The surface this antibody Fv covers lies on the carrier domain of erythronolide synthase EryA2, from Saccharopolyspora erythraea. It runs from a helix bearing nonpolar side chains and a lysine, across a loop with an arginine, to another arginine near the end of the domain.

The target sequence: ENLLELVANAVAEVLGHESAAEINVRRAFSELGLDSLNAMALRKRLSASTGLRLPASLVFDHPTVTALAQHLRARL

The starting design, VH and VL: VH: QVQLVQSGAEVKKPGASVKVSCKGSGYNFTSYDVHWVRQAPGQRLEWIGEIFPLFALTRYNQKFKGRVTLTVDISASTAYMELSSLRSEDTAVYYCARDSSDIDAIDIWGQGTLVTVSS VL: DVVMTQSPLSLPVTPGEPASISCRSSQSLDETGDWDGLNWYLQKPGQSPQLLIYGASNRFSGVPDRFSGSGSGTDFTLKISRVEAEDVGVYYCMQDQQYPLTFGQGTKVEIK

Folding the sequences together gives this model.
């Protein structure tokens, strides 16, 4: 499974980008323009995709696509 | 004061449907998951599903998939659970409950709604 | 599904004495160290459940300090340092780290 791609796609979706290729996977979500509403949307979409209940602090604790993908991999 | 107030008790026949309401007050209704949990007489608590009101994003316990529908009316700050094709074993007290993102746990429960399914 | 197993299922207590309730999960609830999705609830007679402990060890607002939670992984404990008459009811552990959310069988605490 390609969790990096899954997370990048979800981020692109919530930010309104046309593809995941526009997402710098090593930039902090705050630098990508993710606000609190979009962070909630990202968390809920990833929860649906992975079957995991994810905490509200998810994007603060794992603040890049790369870090978040690594976290999800460890939980799966 | 954060509060969840549920609709009143229901008596239904097998094969019918029931729709229970849950009105939230004292908090930002759209920002917190609403869970539904039931307790049949003498049984443990059983999770039915959840809805995140802002996006109407639902997740169901697979045990109830196909029979349960969770919805919200944001303008009324009210969540609904509809359970169809009722059987006698669906007799239970049904609770709604709020999931607090501040603590990542269900913190506030409604008062419960008794649903009795009998012929 | 993660199976939650409580012991004992019945716990008669003398007021003023300690009580301890065990909860075991069929899978670890702390695999990454991020968060223990283990919570404790009390359902007093005729009432809906009320939150006591969240995240294995955090006391919810307004809960007396005689209640404490501990444990990690698969083994968790709720302790009441000195049981009071108002503490009677059924105690449930619940995991909310994985879907579906699941509850233990309950431990009925009553005065003997």
């Amino acid at each position: 499974e390609n969790l990096l791609e899954l997370v990048a796609n979800a981020v692109a979706e919530v930010l309104g980008h046309e593809s995941a290729a526009e997402i710098n996977v090593r930039r902090a979500f705050s630098e990508l323009g993710l606000d609190s509403l979009n962070a909630m949307a990202l968390r809920k979409r990833l929860s649906a995709s992975t079957g995991l209940r994810l905490p509200a602090s998810l994007v603060f604790d794992h603040p890049t696509v790369t870090a978040l993908a690594q976290h999800l991999r460890a939980r799966l | 004061q954060v509060q969840l107030v549920q609709s009143g008790a229901e008596v239904k026949k097998p094969g019918a449907s029931v729709k229970v309401s849950c009105k939230g007050s004292g908090y930002n209704f759209t920002s917190y998951d609403v869970h539904w949990v039931r307790q049949a007489p003498g049984q443990r608590l059983e999770w039915i599903g959840e809805i995140f009101p802002l996006f109407a994003l639902t997740r169901y316990n697979q045990k109830f998939k196909g029979r349960v529908t969770l919805t919200v009316d944001i303008s009324a700050s009210t969540a609904y659970m509809e359970l169809s094709s009722l059987r006698s074993e669906d007799t239970a007290v049904y609770y709604c409950a709020r999931d607090s993102s501040d603590i990542d746990a269900i913190d506030i429960w409604g008062q419960g709604t008794l649903v009795t399914v009998s012929s | 599904d993660v199976v939650m197993t409580q012991s004992p299922l019945s716990l008669p207590v003398t007021p003023g004495e300690p009580a301890s309730i065990s909860c075991r999960s069929s899978q670890s609830l702390d695999e990454t160290g991020d968060w223990d999705g283990l919570n404790w609830y009390l359902q007093k007679p005729g009432q809906s459940p009320q939150l006591l402990i969240y995240g294995a060890s955090n006391r919810f607002s307004g809960v007396p300090d005689r209640f404490s939670g501990s444990g990690s992984g698969t083994d968790f404990t709720l302790k009441i340092s000195r049981v009071e008459a108002e503490d009677v009811g059924v105690y449930y552990c619940m995991q909310d780290q994985q879907y579906p959310l699941t509850f233990g069988q309950g431990t009925k605490v009553e005065i003997k």

Every structure and change in binding we discuss is computed, not measured. Numbering is sequential along each chain, with no antibody scheme. Binder residues carry VH or VL, and unlabelled residues are the target's.

At the start, VH covers the helix around Met40 and Lys44, VL reaches His71 and Arg75, and both chains meet at Arg53.

## Variant 1: VH F55D, VL T32S

VH Phe55 rests on Ala41, and VL Thr32 on Ala74 and Arg75. With aspartate and serine in their places, the predicted interaction keeps about its starting strength. The model cannot place this variant reliably, so contacts offer no explanation. We keep the starting design.

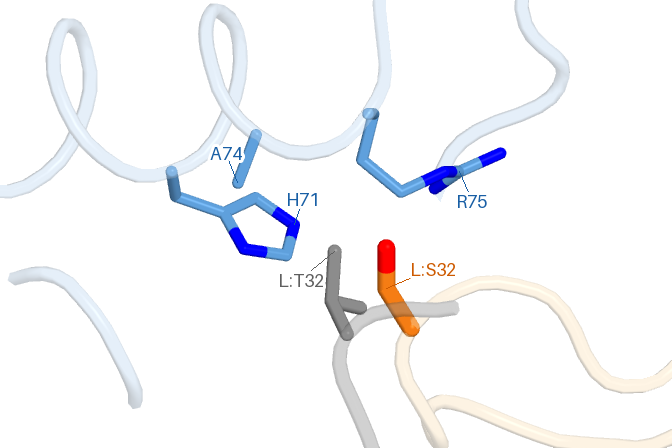
VL T32S near His71, Ala74 and Arg75, with the old side chain gray, the new one orange and target residues blue. In every panel, a dashed line is a polar contact in that particular model; a bond that most other predictions lack is treated as absent in the text.

## Variant 2: VL T32L

Now VL Thr32, against Ala74 and Arg75, becomes leucine. On this prediction, binding would be little different. The pose is again uncertain, and the swap is dropped.

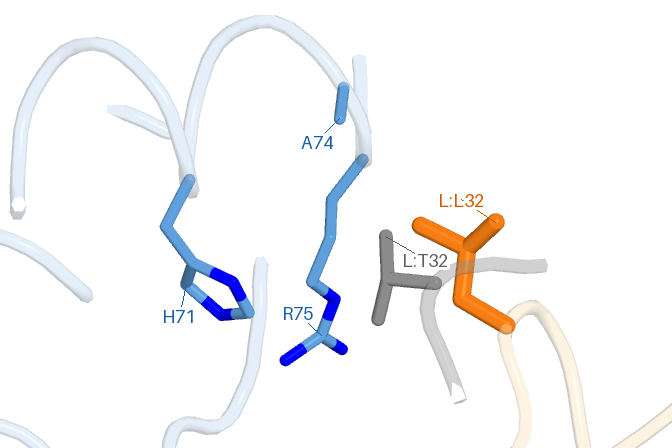
VL T32L with His71, Ala74 and Arg75.

## Variant 3: VH F55I, VL D34S

Isoleucine replaces VH Phe55 over Ala41, and serine replaces VL Asp34, which hydrogen-bonds to His62 and His71. The predicted effect is about neutral, so neither is kept. The isoleucine still meets Ala41, while the serine gives up the histidines and only grazes Arg75. New contacts elsewhere, including VL Trp35 against Leu54, may compensate.

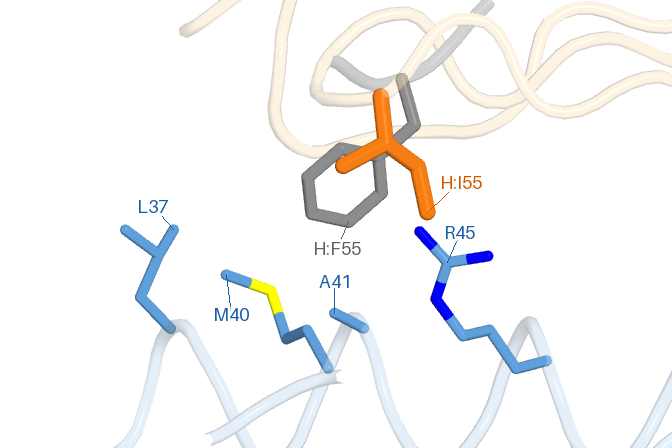
VH F55I with Leu37, Met40, Ala41 and Arg45.

## Variant 4: VH F55I, VH D104F, VL W35Q

VH F55I returns over Ala41, alongside swaps at VH Asp104 and VL Trp35, which both touch Pro55. The aspartate also hydrogen-bonds to the backbone of Ala56 and, through its own backbone, to Arg53. Predicted binding seems weaker than for the starting design, which stays. No dependable pose emerges, though disturbing the contacts around Pro55 is a plausible cause.

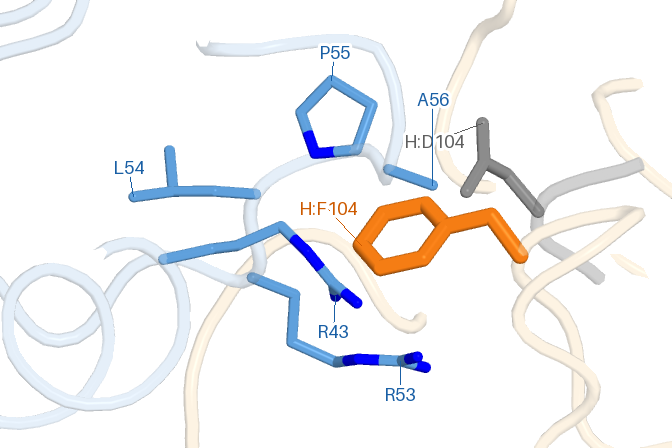
VH D104F with Arg53, Pro55 and Ala56.

## Variant 5: VH A105V, VL E31V, VL Q97Y

VH Ala105 brushes Arg53, VL Glu31 brushes Ala74 and Arg75, and VL Gln97 pairs backbone to backbone with Arg53. With all three swapped, the predicted interaction gains strength, making this the best design so far.

VL Tyr97 preserves the backbone pairing, lies against Arg75 and hydrogen-bonds with it. VL Val31 also settles against Arg75, while VH Val105 stays marginal. Elsewhere, VH Glu50 gains a salt bridge to Arg53. Arginine offers a flat face and a hydrocarbon stem as well as a charge, which may explain why tyrosine and valine suit it, but this variant cannot apportion the credit.

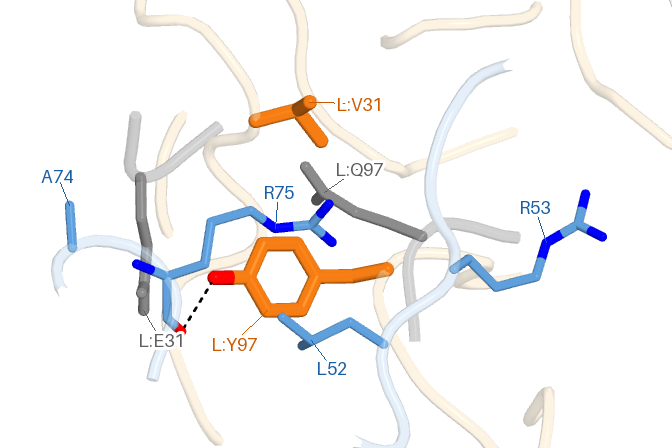
VL Q97Y and VL E31V with Leu52, Arg53, Ala74 and Arg75.

## Variant 6: VH D99Y, VL Y97Q

Tyrosine replaces VH Asp99, a salt-bridge partner of Arg53, while VL Tyr97, on Arg75, reverts to glutamine. On this prediction, binding would be far weaker, and both swaps are discarded. Without a trustworthy pose, we can only suspect that the hold on both arginines suffers.

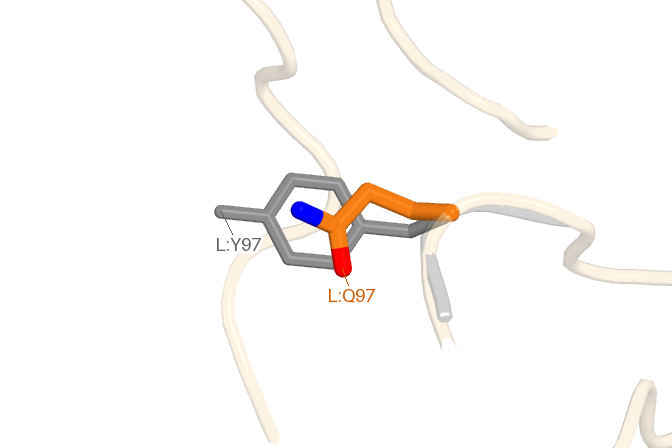
VL Y97Q, with the old binder laid onto the new pose and no target residue close enough to draw.

## Variant 7: VH L57D, VH I106V

VH Leu57, against Lys44, becomes aspartate, and VH Ile106, with no steady target contact, becomes valine. The pair is predicted to be highly favorable and joins the best design so far.

VH Asp57 only skims Lys44, and VH Val106 stays out of contact. However, VH Glu50 switches its salt bridge from Arg53 to Lys44. A smaller, acidic neighbor may help the lysine settle among the binder's carboxylates, although either swap could contribute.

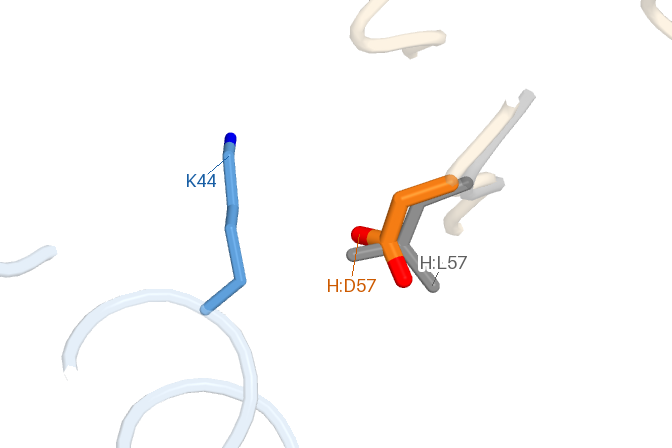
VH L57D with Lys44.

## Variant 8: VH V105N, VL Y97W

Asparagine replaces VH Val105 at the fringe of Arg53. Tryptophan replaces VL Tyr97, which by now hydrogen-bonds to both the backbone and side chain of Arg75. Computed binding strength seems far lower than for the best design so far. The geometry is unresolved, but tryptophan is bulkier and lacks the hydroxyl, so it may fit Arg75 poorly.

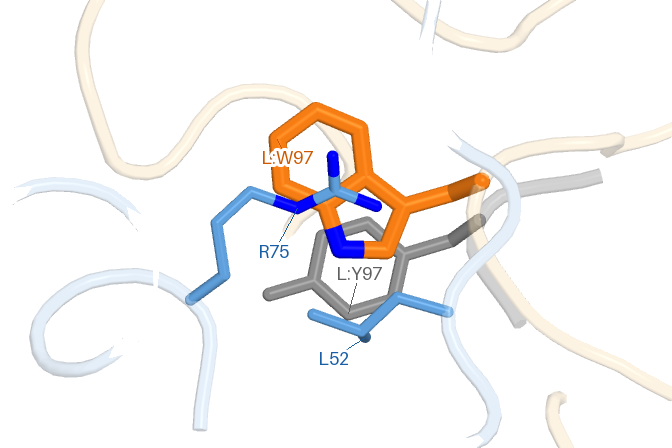
VL Y97W with Leu52 and Arg75.

## Variant 9: VL Q98M

VL Gln98, which leans on Leu52, becomes methionine. The modelled interaction keeps roughly the same strength, so glutamine stays. Methionine touches Leu52 too, suggesting that either side chain can supply this contact.

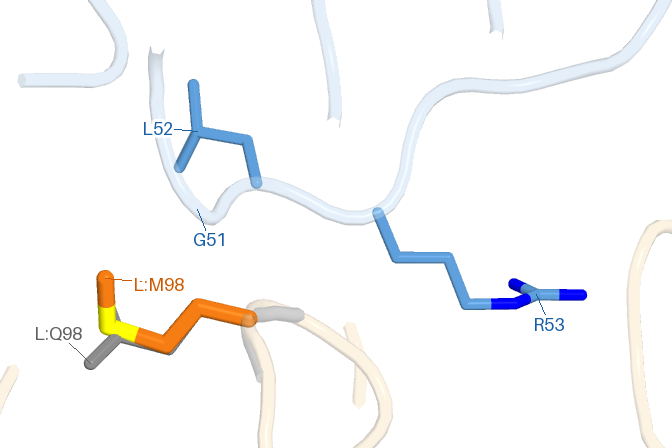
VL Q98M with Gly51, Leu52 and Arg53.

## Variant 10: VH F55D

VH Phe55 now covers Leu37, Met40 and Ala41, and aspartate replaces it as a lone swap. On this prediction, binding would be weaker. VH Asp55 forms a salt bridge with Lys44, but VH Asp33 and VH Glu50 lose theirs, and the ring's nonpolar contacts vanish. The same swap may have been tolerated in variant 1 because the ring then covered less and VH Glu50 was not yet paired with Lys44.

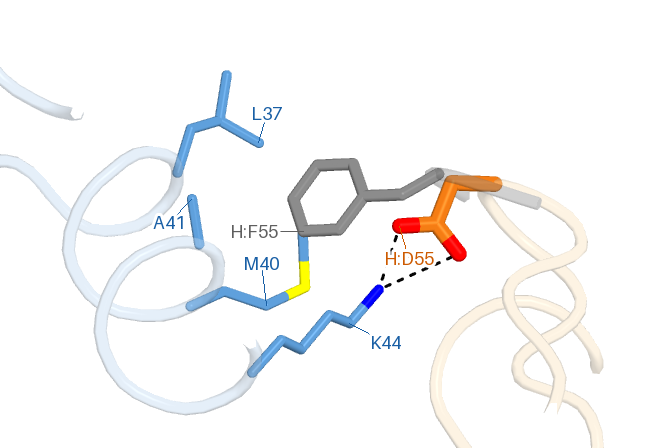
VH F55D with Leu37, Met40, Ala41 and Lys44.

## Variant 11: VL Y97V

Valine replaces VL Tyr97, the partner of Arg53 and Arg75. The swap is predicted to be strongly unfavorable. Valine's backbone keeps its hydrogen bonds to both arginines, but the side-chain packing and hydrogen bonds with Arg75 disappear. With nothing else swapped, we can infer that the tyrosine side chain itself matters.

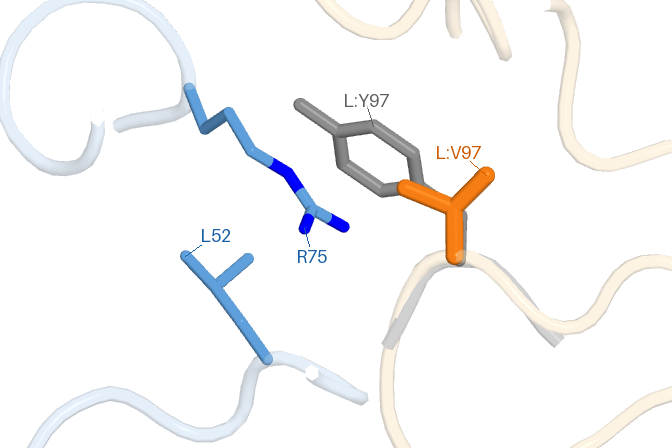
VL Y97V with Leu52 and Arg75.

## Variant 12: VH S31D, VH D33P, VL Y97V

VH Ser31 has no steady partner, VH Asp33 pairs with Lys44, and VL Tyr97 holds Arg75. With all three replaced, predicted binding seems far weaker than for the best design so far. There is no reliable structure, and since VL Y97V is costly alone, we cannot judge the VH swaps.

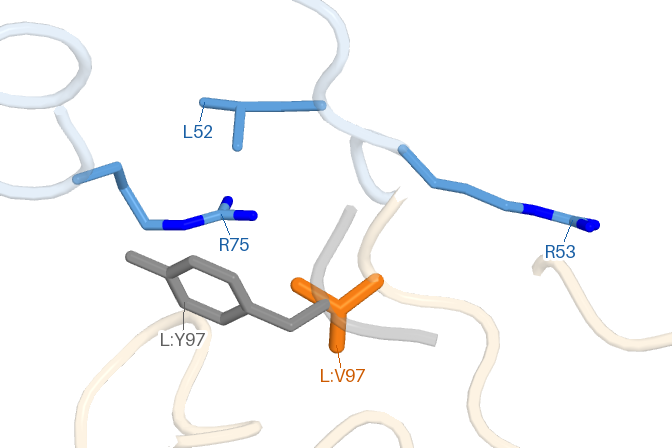
VL Y97V with Leu52, Arg53 and Arg75.

## Variant 13: VL Y97E

Glutamate takes the place of VL Tyr97, beside Arg53 and Arg75. The predicted interaction loses a great deal of strength. The pose is unsettled, but a complementary charge apparently cannot substitute for the ring and its hydroxyl.

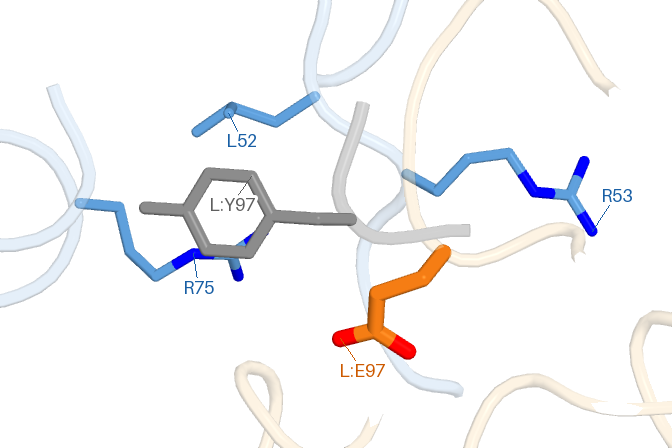
VL Y97E with Leu52, Arg53 and Arg75.

## Variant 14: VH F52D

VH Phe52, lying across Met40 and Lys44, becomes aspartate. On this prediction, binding would be about the same, and phenylalanine stays. VH Asp52 leaves Met40 and forms a salt bridge with Lys44, while VH Glu50 loses its own and VH Leu54 picks up Met40. It looks like an even exchange.

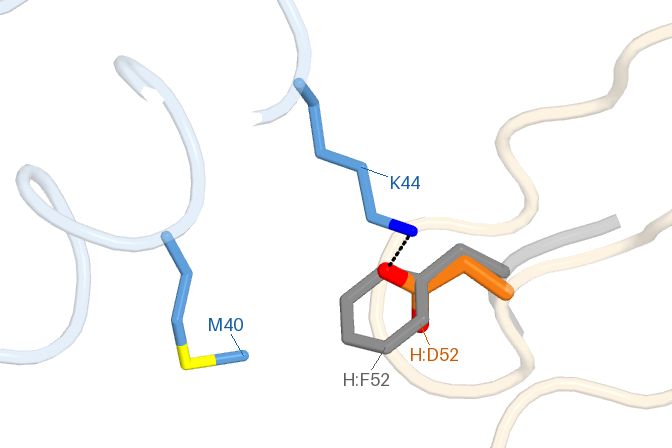
VH F52D with Met40 and Lys44.

## Variant 15: VL Y99W

VL Tyr99 nestles against Leu52 and Arg53 and pairs with the backbone of Gly51. Swapping in tryptophan is predicted to be very unfavorable. The larger ring may not fit against this loop, though we have no firm pose to check.

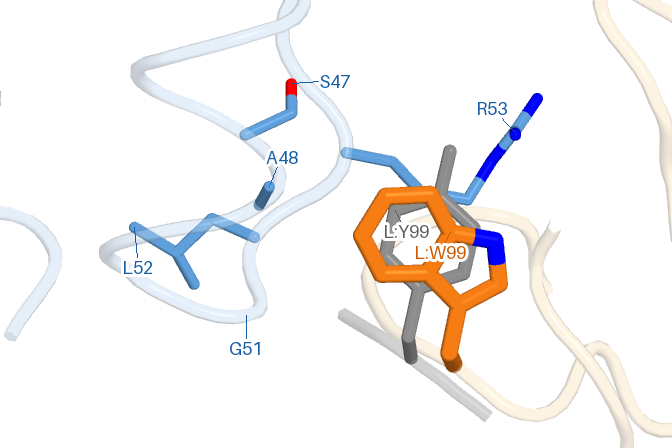
VL Y99W with Ser47, Ala48, Gly51, Leu52 and Arg53.

## Variant 16: VH D57Y

Tyrosine replaces VH Asp57, which is only lightly in touch with Lys44. Modelled binding strength seems lower than for the best design so far. The ring presses against Lys44, and the salt bridge from VH Glu50 is lost. That bridge was also absent with leucine here, so bulk at this position may obstruct it.

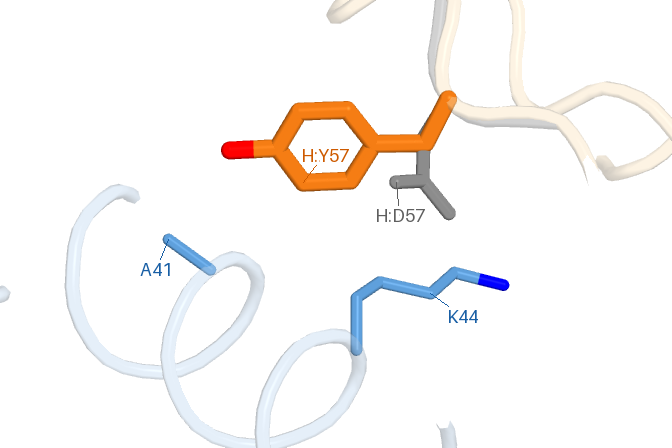
VH D57Y with Ala41 and Lys44.

## Variant 17: VL T32N, VL Y97V, VL Q98R

VL Thr32 no longer has a steady contact, VL Tyr97 holds Arg75, and VL Gln98 meets Leu52. After these swaps, the computed interaction loses much of its strength. The new contacts are unknown, but losing the tyrosine could be explanation enough.

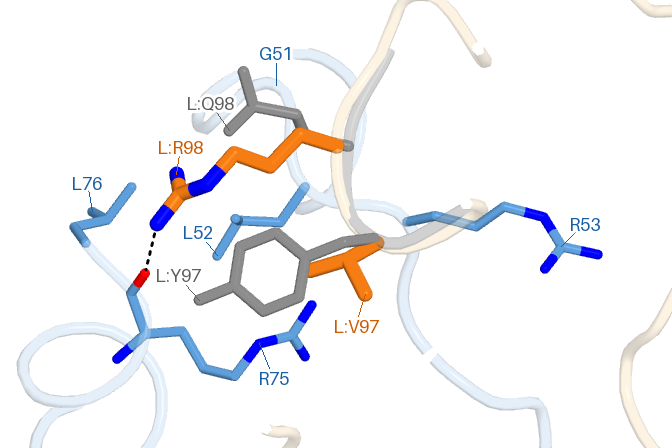
VL Y97V and VL Q98R with Gly51, Leu52, Arg53, Arg75 and Leu76.

## Variant 18: VH F55D, VL V31Q, VL Y97L

These swaps replace VH Phe55 over Leu37, Met40 and Ala41, and both VL Val31 and VL Tyr97 at Arg75. On this prediction, binding would be far weaker. The model settles on no clear arrangement, but packing may suffer at both ends of the site.

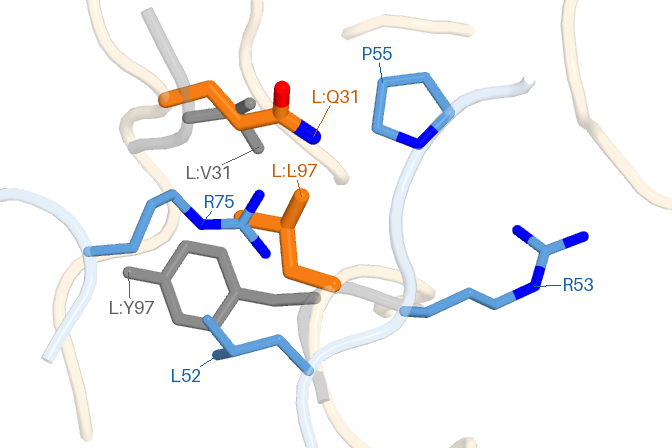
VL Y97L and VL V31Q with Leu52, Arg53, Pro55 and Arg75.

## Variant 19: VH S100N

VH Ser100, with no lasting target contact, becomes asparagine. The swap is predicted to be slightly favorable and is kept. Asparagine makes no steady contact either. VL Tyr97 gains a contact with Leu52, but the cause of the small improvement is unclear.

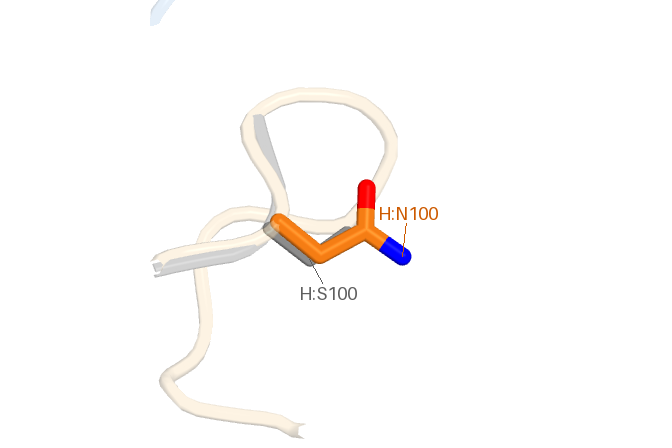
VH S100N, with no target residue near enough to draw.

## The resulting design

The best design overall is variant 19, carrying VH L57D, VH S100N, VH A105V, VH I106V, VL E31V and VL Q97Y. It is predicted to bind far better than the start, with moderate confidence in the modelled interface.

Its sequence: VH: QVQLVQSGAEVKKPGASVKVSCKGSGYNFTSYDVHWVRQAPGQRLEWIGEIFPLFADTRYNQKFKGRVTLTVDISASTAYMELSSLRSEDTAVYYCARDNSDIDVVDIWGQGTLVTVSS VL: DVVMTQSPLSLPVTPGEPASISCRSSQSLDVTGDWDGLNWYLQKPGQSPQLLIYGASNRFSGVPDRFSGSGSGTDFTLKISRVEAEDVGVYYCMQDYQYPLTFGQGTKVEIK

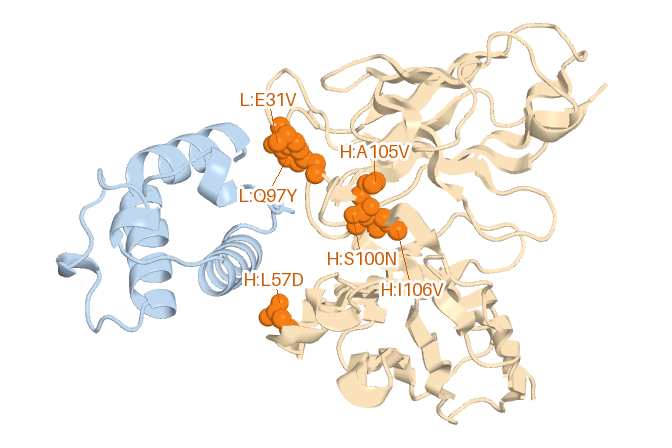
The whole final complex, with the target pale blue, the binder pale orange and side chains that differ from the start as orange spheres.

So what does this target want? At Arg75, the predictions favor VL Tyr97, offering a ring and a hydroxyl, with VL Val31 alongside. Along the loop, they favor keeping VL Tyr99 against Leu52 and Arg53, while VH Asp99 and VL Asp96 pair with Arg53 and VH Asp104 holds the backbone of Ala56. None of those acids is tested alone.

On the helix, the predictions favor acidic partners for Lys44, namely VH Asp33 and VH Glu50, with the small VH Asp57 nearby. They also favor a nonpolar side chain, VH Phe55, over Leu37, Met40 and Ala41.

They argue against replacing VL Tyr97, putting tryptophan in place of VL Tyr99, or adding bulk at VH position 57. Further acids around Lys44 bring no predicted gain, apparently because they displace partners the lysine already has.